Side-chain swaps in a nanobody designed against COX assembly mitochondrial protein

The target was COX assembly mitochondrial protein from Bilateria, or possibly one domain of it: MLTGDPEDRSLRNIEIDVLIPKKMRDKARDEICTEEVKAFTECCKNSSIFMVITCRKENTALKNCLDKWYQNEEFKNKCKEEYLDERSEFRRTGIPRKHNK

The starting nanobody, numbered sequentially and not by an antibody scheme, was: QVQLQESGGGLVQPGGSLRLSCAASGDIDSIIAIGWYRQSPGKQRELVATIEDDGDTYHVYSVKGRFTISRENAKNAWYLQMNSLKPEDTGVYYCHAFDEGFEESWGQGTQVTVSS

Modelled complex:
Amino acid sequence: MLTGDPEDRSLRNIEIDVLIPKKMRDKARDEICTEEVKAFTECCKNSSIFMVITCRKENTALKNCLDKWYQNEEFKNKCKEEYLDERSEFRRTGIPRKHNK
Amino acid sequence: QVQLQESGGGLVQPGGSLRLSCAASGDIDSIIAIGWYRQSPGKQRELVATIEDDGDTYHVYSVKGRFTISRENAKNAWYLQMNSLKPEDTGVYYCHAFDEGFEESWGQGTQVTVSS
Repeated sequence: MLTGDPEDRSLRNIEIDVLIPKKMRDKARDEICTEEVKAFTECCKNSSIFMVITCRKENTALKNCLDKWYQNEEFKNKCKEEYLDERSEFRRTGIPRKHNK
Repeated sequence: QVQLQESGGGLVQPGGSLRLSCAASGDIDSIIAIGWYRQSPGKQRELVATIEDDGDTYHVYSVKGRFTISRENAKNAWYLQMNSLKPEDTGVYYCHAFDEGFEESWGQGTQVTVSS
């Protein structure tokens, strides 16, 4: 039996303080700051040791991109709505959206 | 269903330390985040710290640098190390789990009292 109300759009403290920020980080990394992630990843492959030091420019560019989007209120609201849509779908169907299980 | 049991609370002087433990049983593989909340008299229950299934941690500003959330390697026990305790840290501390079904589970709470 599904236990939550699919129509509920309210957020609990852990969702506000932890889970939506996690979604923002993941979405910015996976969908927005992709060039910065690729550049840092390629540099790290070539460096192997002390990669934060040798790839400082790439790491800083990635951090700056992520920080920009963490502070964006429109992006935060979009991530909030997507989180709520995922929660509503799970409460309706019982089927997780996470591809990695 | 996840069942949580806290331990380790008690009476301690200001500046002292306590280590809270949370033991989980049941469907522990569904847990995506474990947290510690506290409730002071006359106040709402508030988040203190969380640890996610990937190891990322979060601590609220008022406890950052003093409290540390951690997990045991067996992955069915979690801890809150509380150092430099202050009277305002007094309250009932609850272990909390958030799972893949977007449901919360709560322990029964353990009392922490910081007083001379």

All structures and outcomes described here were computed, not measured, and real binding may differ.

The first candidate swapped T to S at position 50, D to V at position 54 and G to Y at position 101, and predicted binding stayed about level. In CDR2, S50 only grazed the target's V18, where threonine had packed, and V54 gave up a salt bridge to its K22. In CDR3, Y101 gained packing against target residues F90 and P96. Gains and losses may have cancelled, and the starting sequence remained the working design.

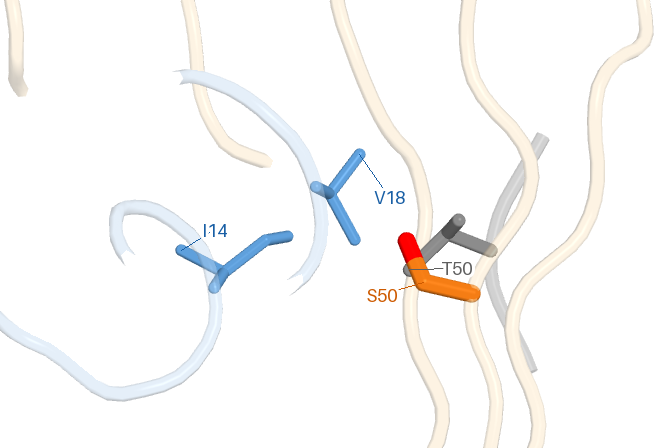
T to S at position 50 beside the target's I14 and V18, with the old side chain gray, the new one orange and target residues blue. Here and below, any dashes link polar atoms that lie close in one sampled model; the text goes by what most predictions agree on, which may be fewer bonds.

Swapping F to I at position 102 gave a much poorer predicted binder. This CDR3 phenylalanine had lain against Y83, E86, R87 and F90 on a target helix, while its backbone hydrogen-bonded to the target's R12. With isoleucine, the nanobody could not be placed reliably. A short, branched side chain probably could not cover that surface as a flat ring did.

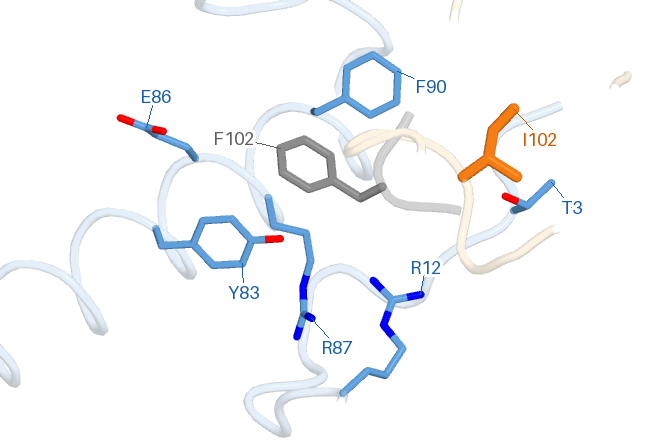
F to I at position 102, laid onto the earlier pose, with target residues R12, Y83, E86, R87 and F90.

The next candidate combined I to L at position 32, D to P at position 56 and F to Y at position 98, which together were expected to hurt badly. I32 in CDR1 and D56 in CDR2 had merely brushed the target, whereas F98 in CDR3 had packed against its R12, I14, E15 and L19. No dependable binding arrangement emerged. An added hydroxyl at that site or a proline constraining CDR2 could have been responsible.

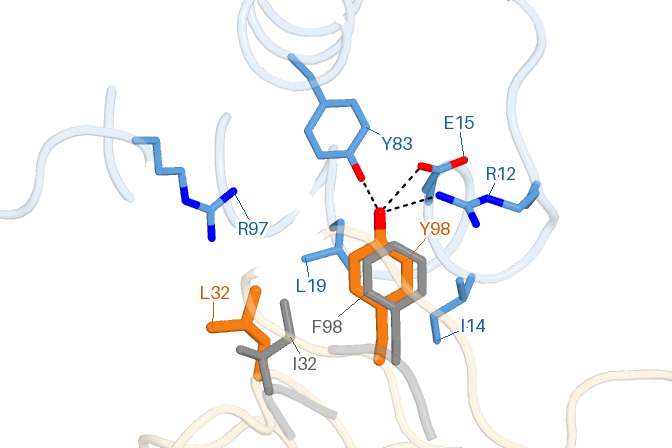
F to Y at position 98 and I to L at position 32, with target residues including R12, I14, E15 and L19.

With A to P at position 33 and G to D at position 101, the nanobody was a poorer predicted binder. The original residues had only lightly touched the target's I14 and F90, respectively, and the new complex was too uncertain to interpret. Both swaps restrict the backbone, which may have mattered more than those faint contacts.

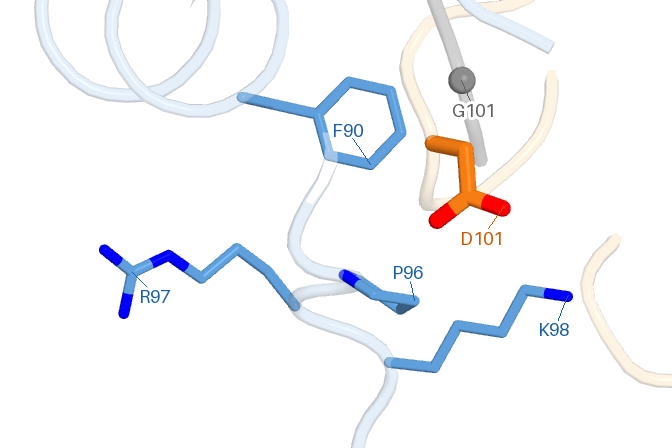
G to D at position 101 near the target's F90, P96, R97 and K98.

Predicted binding was far poorer after swapping H to I at position 96 and F to R at position 102. H96 in CDR3 had rested on the target's I14, and no trustworthy pose remained. Arginine removed the ring at 102 and would bring positive charge toward the target's R12 and R87, a plausible but untested cause.

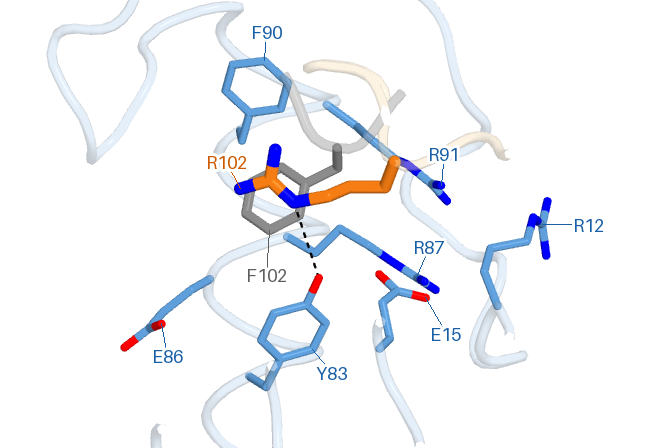
F to R at position 102 among target residues including R12, Y83, R87 and F90.

On its own, E to L at position 104 was expected to hurt severely. The CDR3 glutamate had packed against the target's R12, and the leucine variant had no convincing placement. Negative charge beside that arginine may have been useful, although no salt bridge had been modelled.

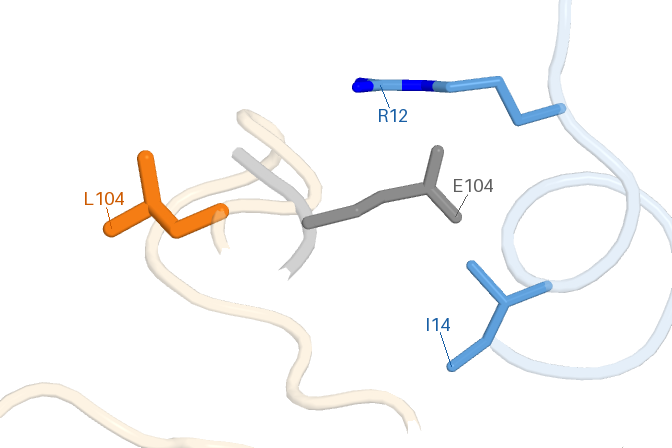
E to L at position 104, laid onto the earlier pose, with the target's R12 and I14.

Pairing Y to L at position 58 with F to Y at position 102 produced a better predicted binder. In CDR2, L58 lost the tyrosine's packing on the target's V18 and only skimmed its D17. Y102 kept the backbone hydrogen bond to the target's R12 and the packing on Y83, R87 and F90, though not on E86. Tyrosine preserves the ring and adds a hydroxyl that might suit these polar surroundings, but the contacts did not explain the gain. Both swaps entered the working design.

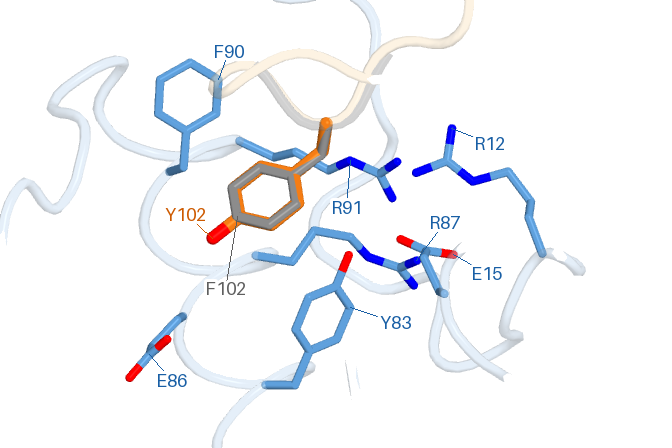
F to Y at position 102, with target residues including R12, Y83, E86, R87 and F90.

The swap of E to L at position 52 was expected to help. This CDR2 glutamate had formed salt bridges with the target's K22 and R25. Leucine gave these up but still packed on V18 and K22, while the binder's I32 lost its packing on the target's L19. A nonpolar side chain probably suited valine and the hydrocarbon stem of lysine better than a carboxylate, which is costly to strip of water. L52 was carried forward.

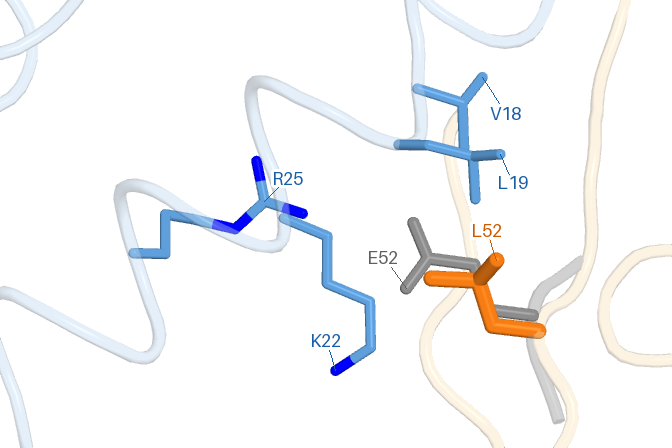
E to L at position 52 beside the target's V18, L19, K22 and R25.

A candidate with D to F at position 56 and F to Q at position 98 was a far poorer predicted binder. D56 had made no lasting contact, while glutamine replaced the ring lying on the target's I14 and L19 with a flexible, polar group. The loss of hydrophobic packing seemed the likelier cause, but the complex was too uncertain to tell.

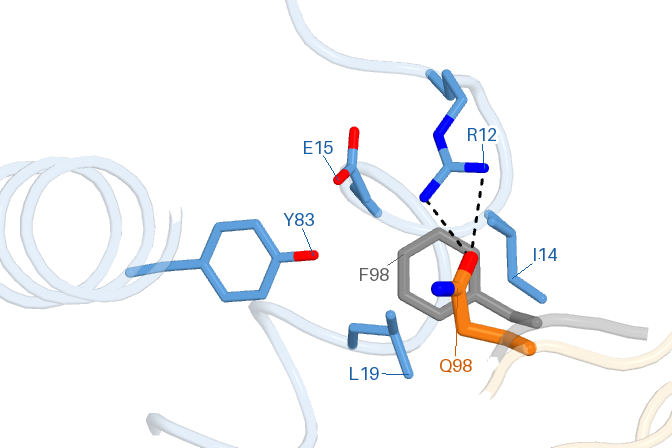
F to Q at position 98, with the target's R12, I14, E15, L19 and Y83.

Swapping D to N at position 54 and F to L at position 98 was expected to hurt greatly. Asparagine removed the charge that had paired with the target's K22, and leucine offered less surface than the ring it replaced. No reliable pose was found. Since the first candidate had tolerated losing D54, suspicion fell mainly on position 98.

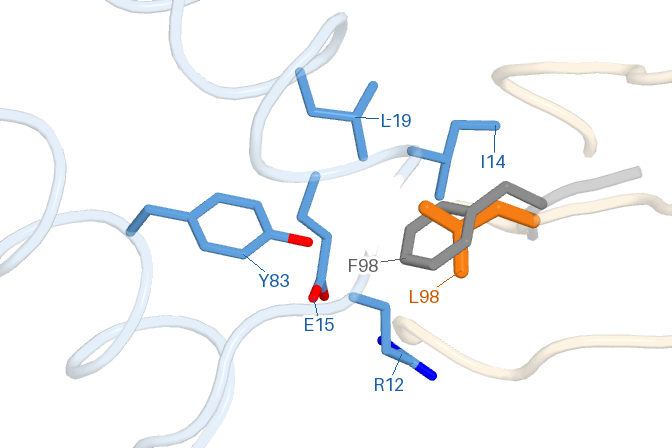
F to L at position 98, with the target's R12, I14, E15, L19 and Y83.

E to H at position 100, together with Y to T at position 102, made a much poorer predicted binder. The nanobody shifted, and H100 in CDR3, where glutamate had only grazed the target's F90, took over the packing on Y83, R87 and F90 and hydrogen-bonded to Y83 and R91. T102 lay against the target's G4 instead. The binder's H96 left the target's I14, its E103 lost a hydrogen bond to T3, and its D54 approached the like-charged D26. New contacts, including some from CDR2, apparently could not replace the original arrangement.

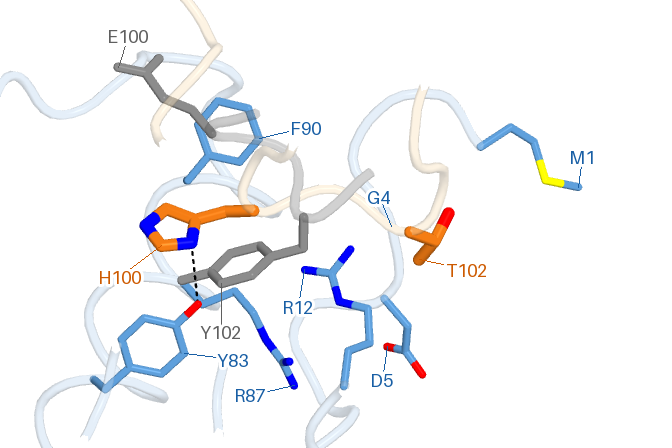
Y to T at position 102 and E to H at position 100, with the old binder laid onto the new pose and target residues including G4, R12, Y83, R87 and F90.

Changing D to E at position 56 left predicted binding essentially unchanged. The longer side chain formed salt bridges with the target's K22 and R25, where aspartate had made no stable contact. Such pairs may gain little over contact with water, and the swap was not kept.

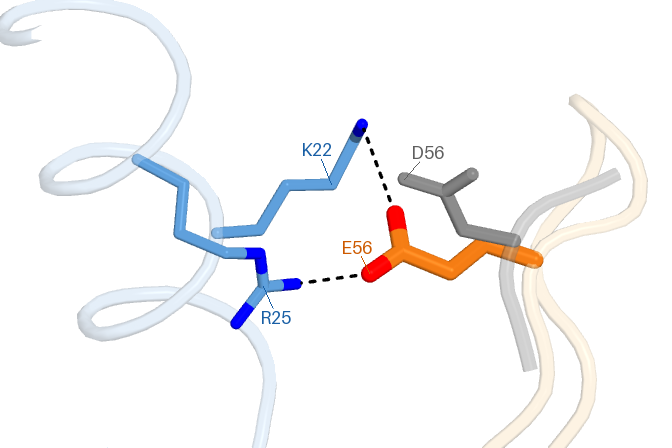
D to E at position 56 beside the target's K22 and R25.

The CDR1 swaps I to V at position 28 and A to L at position 33 were expected neither to help nor to hurt. Position 28 stayed clear of the target, while L33 gained packing on its I14 and L19. There was evidently room for a larger side chain, but the working design stayed as it was.

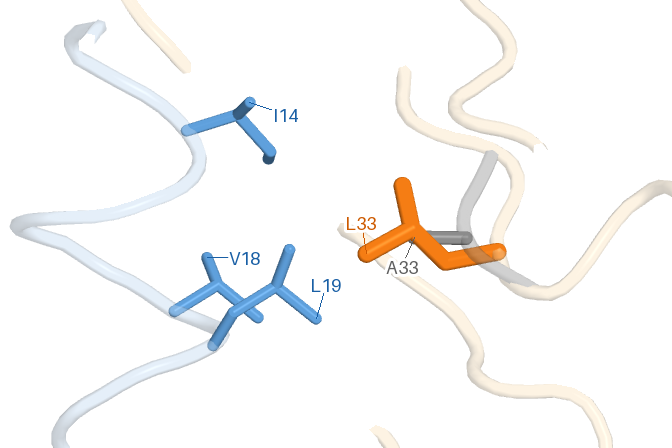
A to L at position 33 near the target's I14, V18 and L19.

Combining D to N at position 56 with F to L at position 98 gave a far poorer predicted binder. Position 56 had no firm contact to lose, yet the nanobody could not be positioned with confidence. L98 had now fared badly alongside different partner swaps, strengthening the inference that the ring mattered.

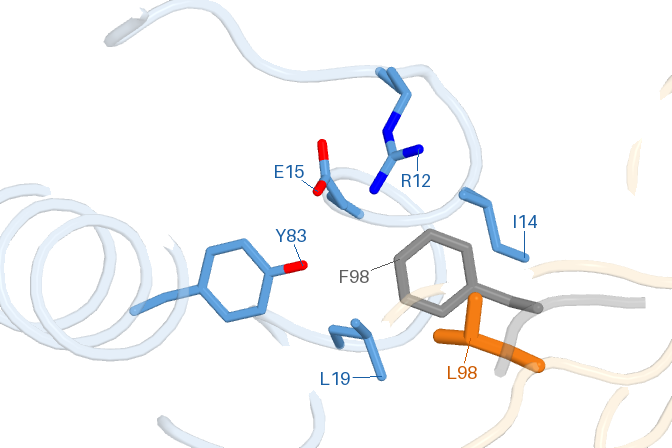
F to L at position 98 amid the target's R12, I14, E15, L19 and Y83.

G to A at position 101 made no appreciable difference to predicted binding. The added methyl group turned a glancing contact with the target's F90 into packing, as tyrosine had earlier. Extra contact here seemed to be worth little, and glycine was retained.

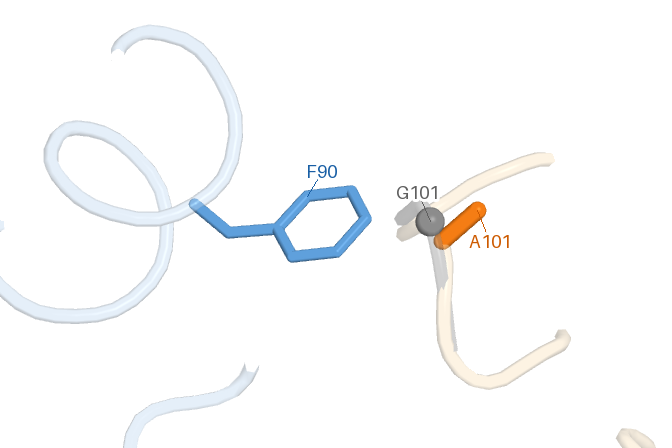
G to A at position 101 beside the target's F90.

The candidate carrying Y to F at position 102 and E to L at position 104 was a poorer predicted binder. F102 kept the tyrosine's contacts, and L104 still packed on the target's R12. The framework residue Y37 gained contacts with the target's N13, I14 and D17, while L52 lost its packing on V18. Because L104 had been harmful alone, this result could not establish the value of the hydroxyl at 102.

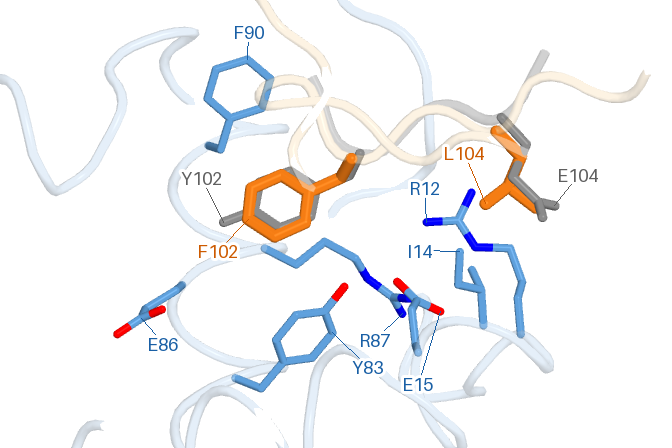
Y to F at position 102 and E to L at position 104, with target residues including R12, Y83, R87 and F90.

Introduced alone, F to I at position 98 was expected to hurt. Isoleucine still packed on the target's I14 and L19 but no longer reached R12 or E15. The binder's Y37 gained a hydrogen bond and its D56 a salt bridge, while its D54 neared the target's negatively charged D26. Hydrophobicity alone thus seemed insufficient at 98, where the breadth of the ring probably counted too.

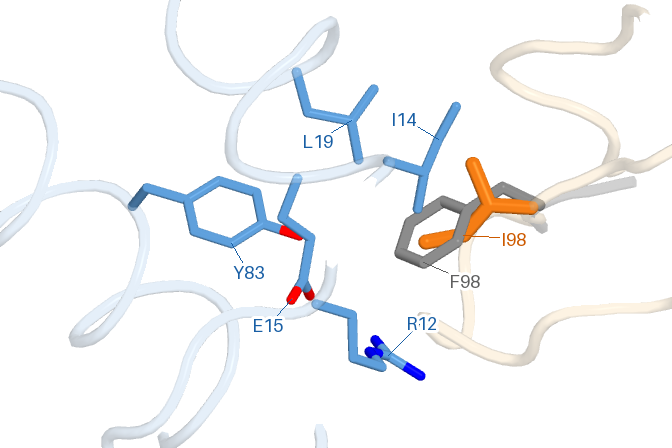
F to I at position 98, with the target's R12, I14, E15, L19 and Y83.

I to L at position 31, D to S at position 53 and L to Y at position 58 together yielded a better predicted binder. Neither L31 in CDR1 nor S53 in CDR2 made steady contact, but the restored Y58 packed on the target's D17 and V18. The binder's Y37 also packed on the target's N13 and hydrogen-bonded to the I14 backbone, and its D56 formed a salt bridge with K22. The ring offered the most direct explanation, though indirect effects of the other swaps were possible. All three joined the working design.

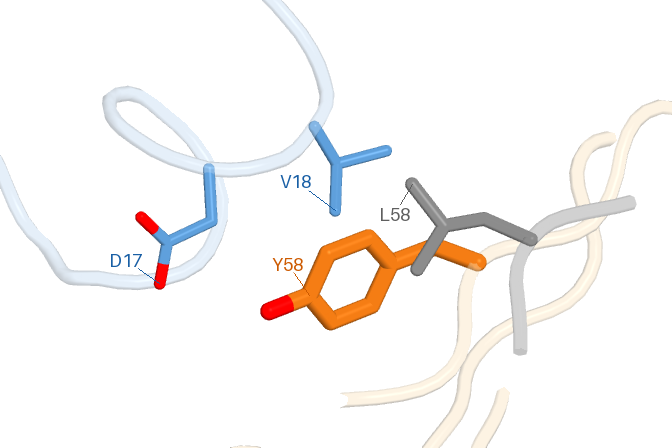
L to Y at position 58 beside the target's D17 and V18.

Swapping D to Q at position 56 and F to I at position 98 gave a poorer predicted binder. Q56 traded the salt bridge with the target's K22 for a hydrogen bond to R25, and I98 again missed R12 and E15. New contacts from the binder's T50 and E103 did not appear to compensate, consistent with the result for I98 alone.

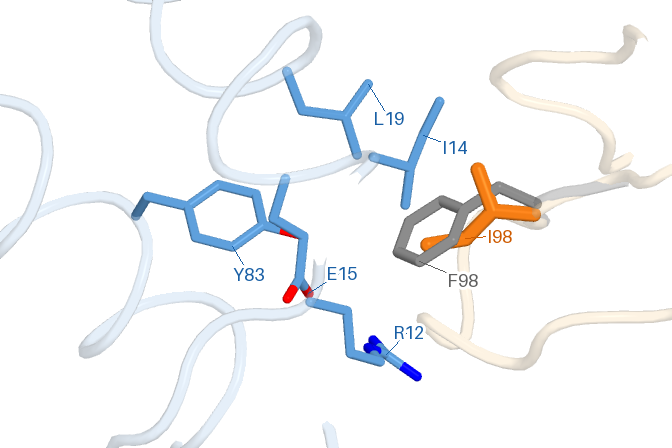
F to I at position 98 among the target's R12, I14, E15, L19 and Y83.

The best design therefore differed from the start by I to L at position 31, E to L at position 52, D to S at position 53 and F to Y at position 102. It was a far better predicted binder, although its modelled interface was only moderately certain.

Its sequence was: QVQLQESGGGLVQPGGSLRLSCAASGDIDSLIAIGWYRQSPGKQRELVATILSDGDTYHVYSVKGRFTISRENAKNAWYLQMNSLKPEDTGVYYCHAFDEGYEESWGQGTQVTVSS

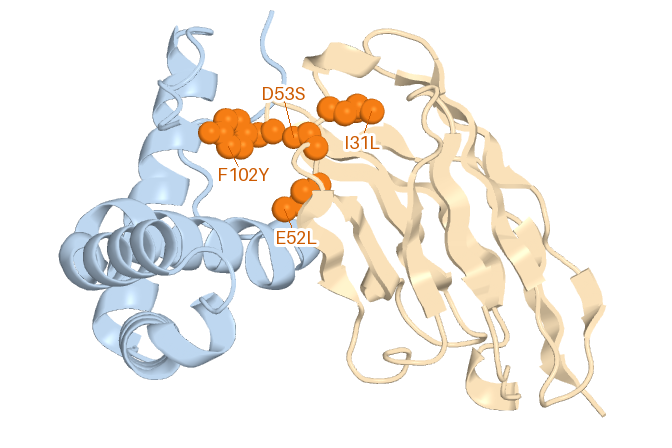
The whole final complex, with the target pale blue, the binder pale orange and the side chains that differ from the start as orange spheres.

Overall, the predictions favored two aromatic anchors in CDR3: phenylalanine at 98, spanning the target's R12, I14, E15 and L19, and tyrosine or phenylalanine at 102, against its Y83, R87 and F90. In the best design, Y102 also hydrogen-bonded to the target's R97. Glutamate was preferred to leucine at 104, beside the target's R12. In CDR2, the predictions favored leucine over glutamate at 52 and probably tyrosine at 58, both packing on the target's V18 along with the binder's T50. The binder's Y37, L47 and H96 surrounded the target's I14, while its D54 and D56 paired with K22. Extra salt bridges from 56 and extra packing from 33 or 101 brought no evident predicted gain. The changes to avoid were replacing F98, removing the ring at 102 and putting leucine at 104, since every candidate that did so was a poorer predicted binder.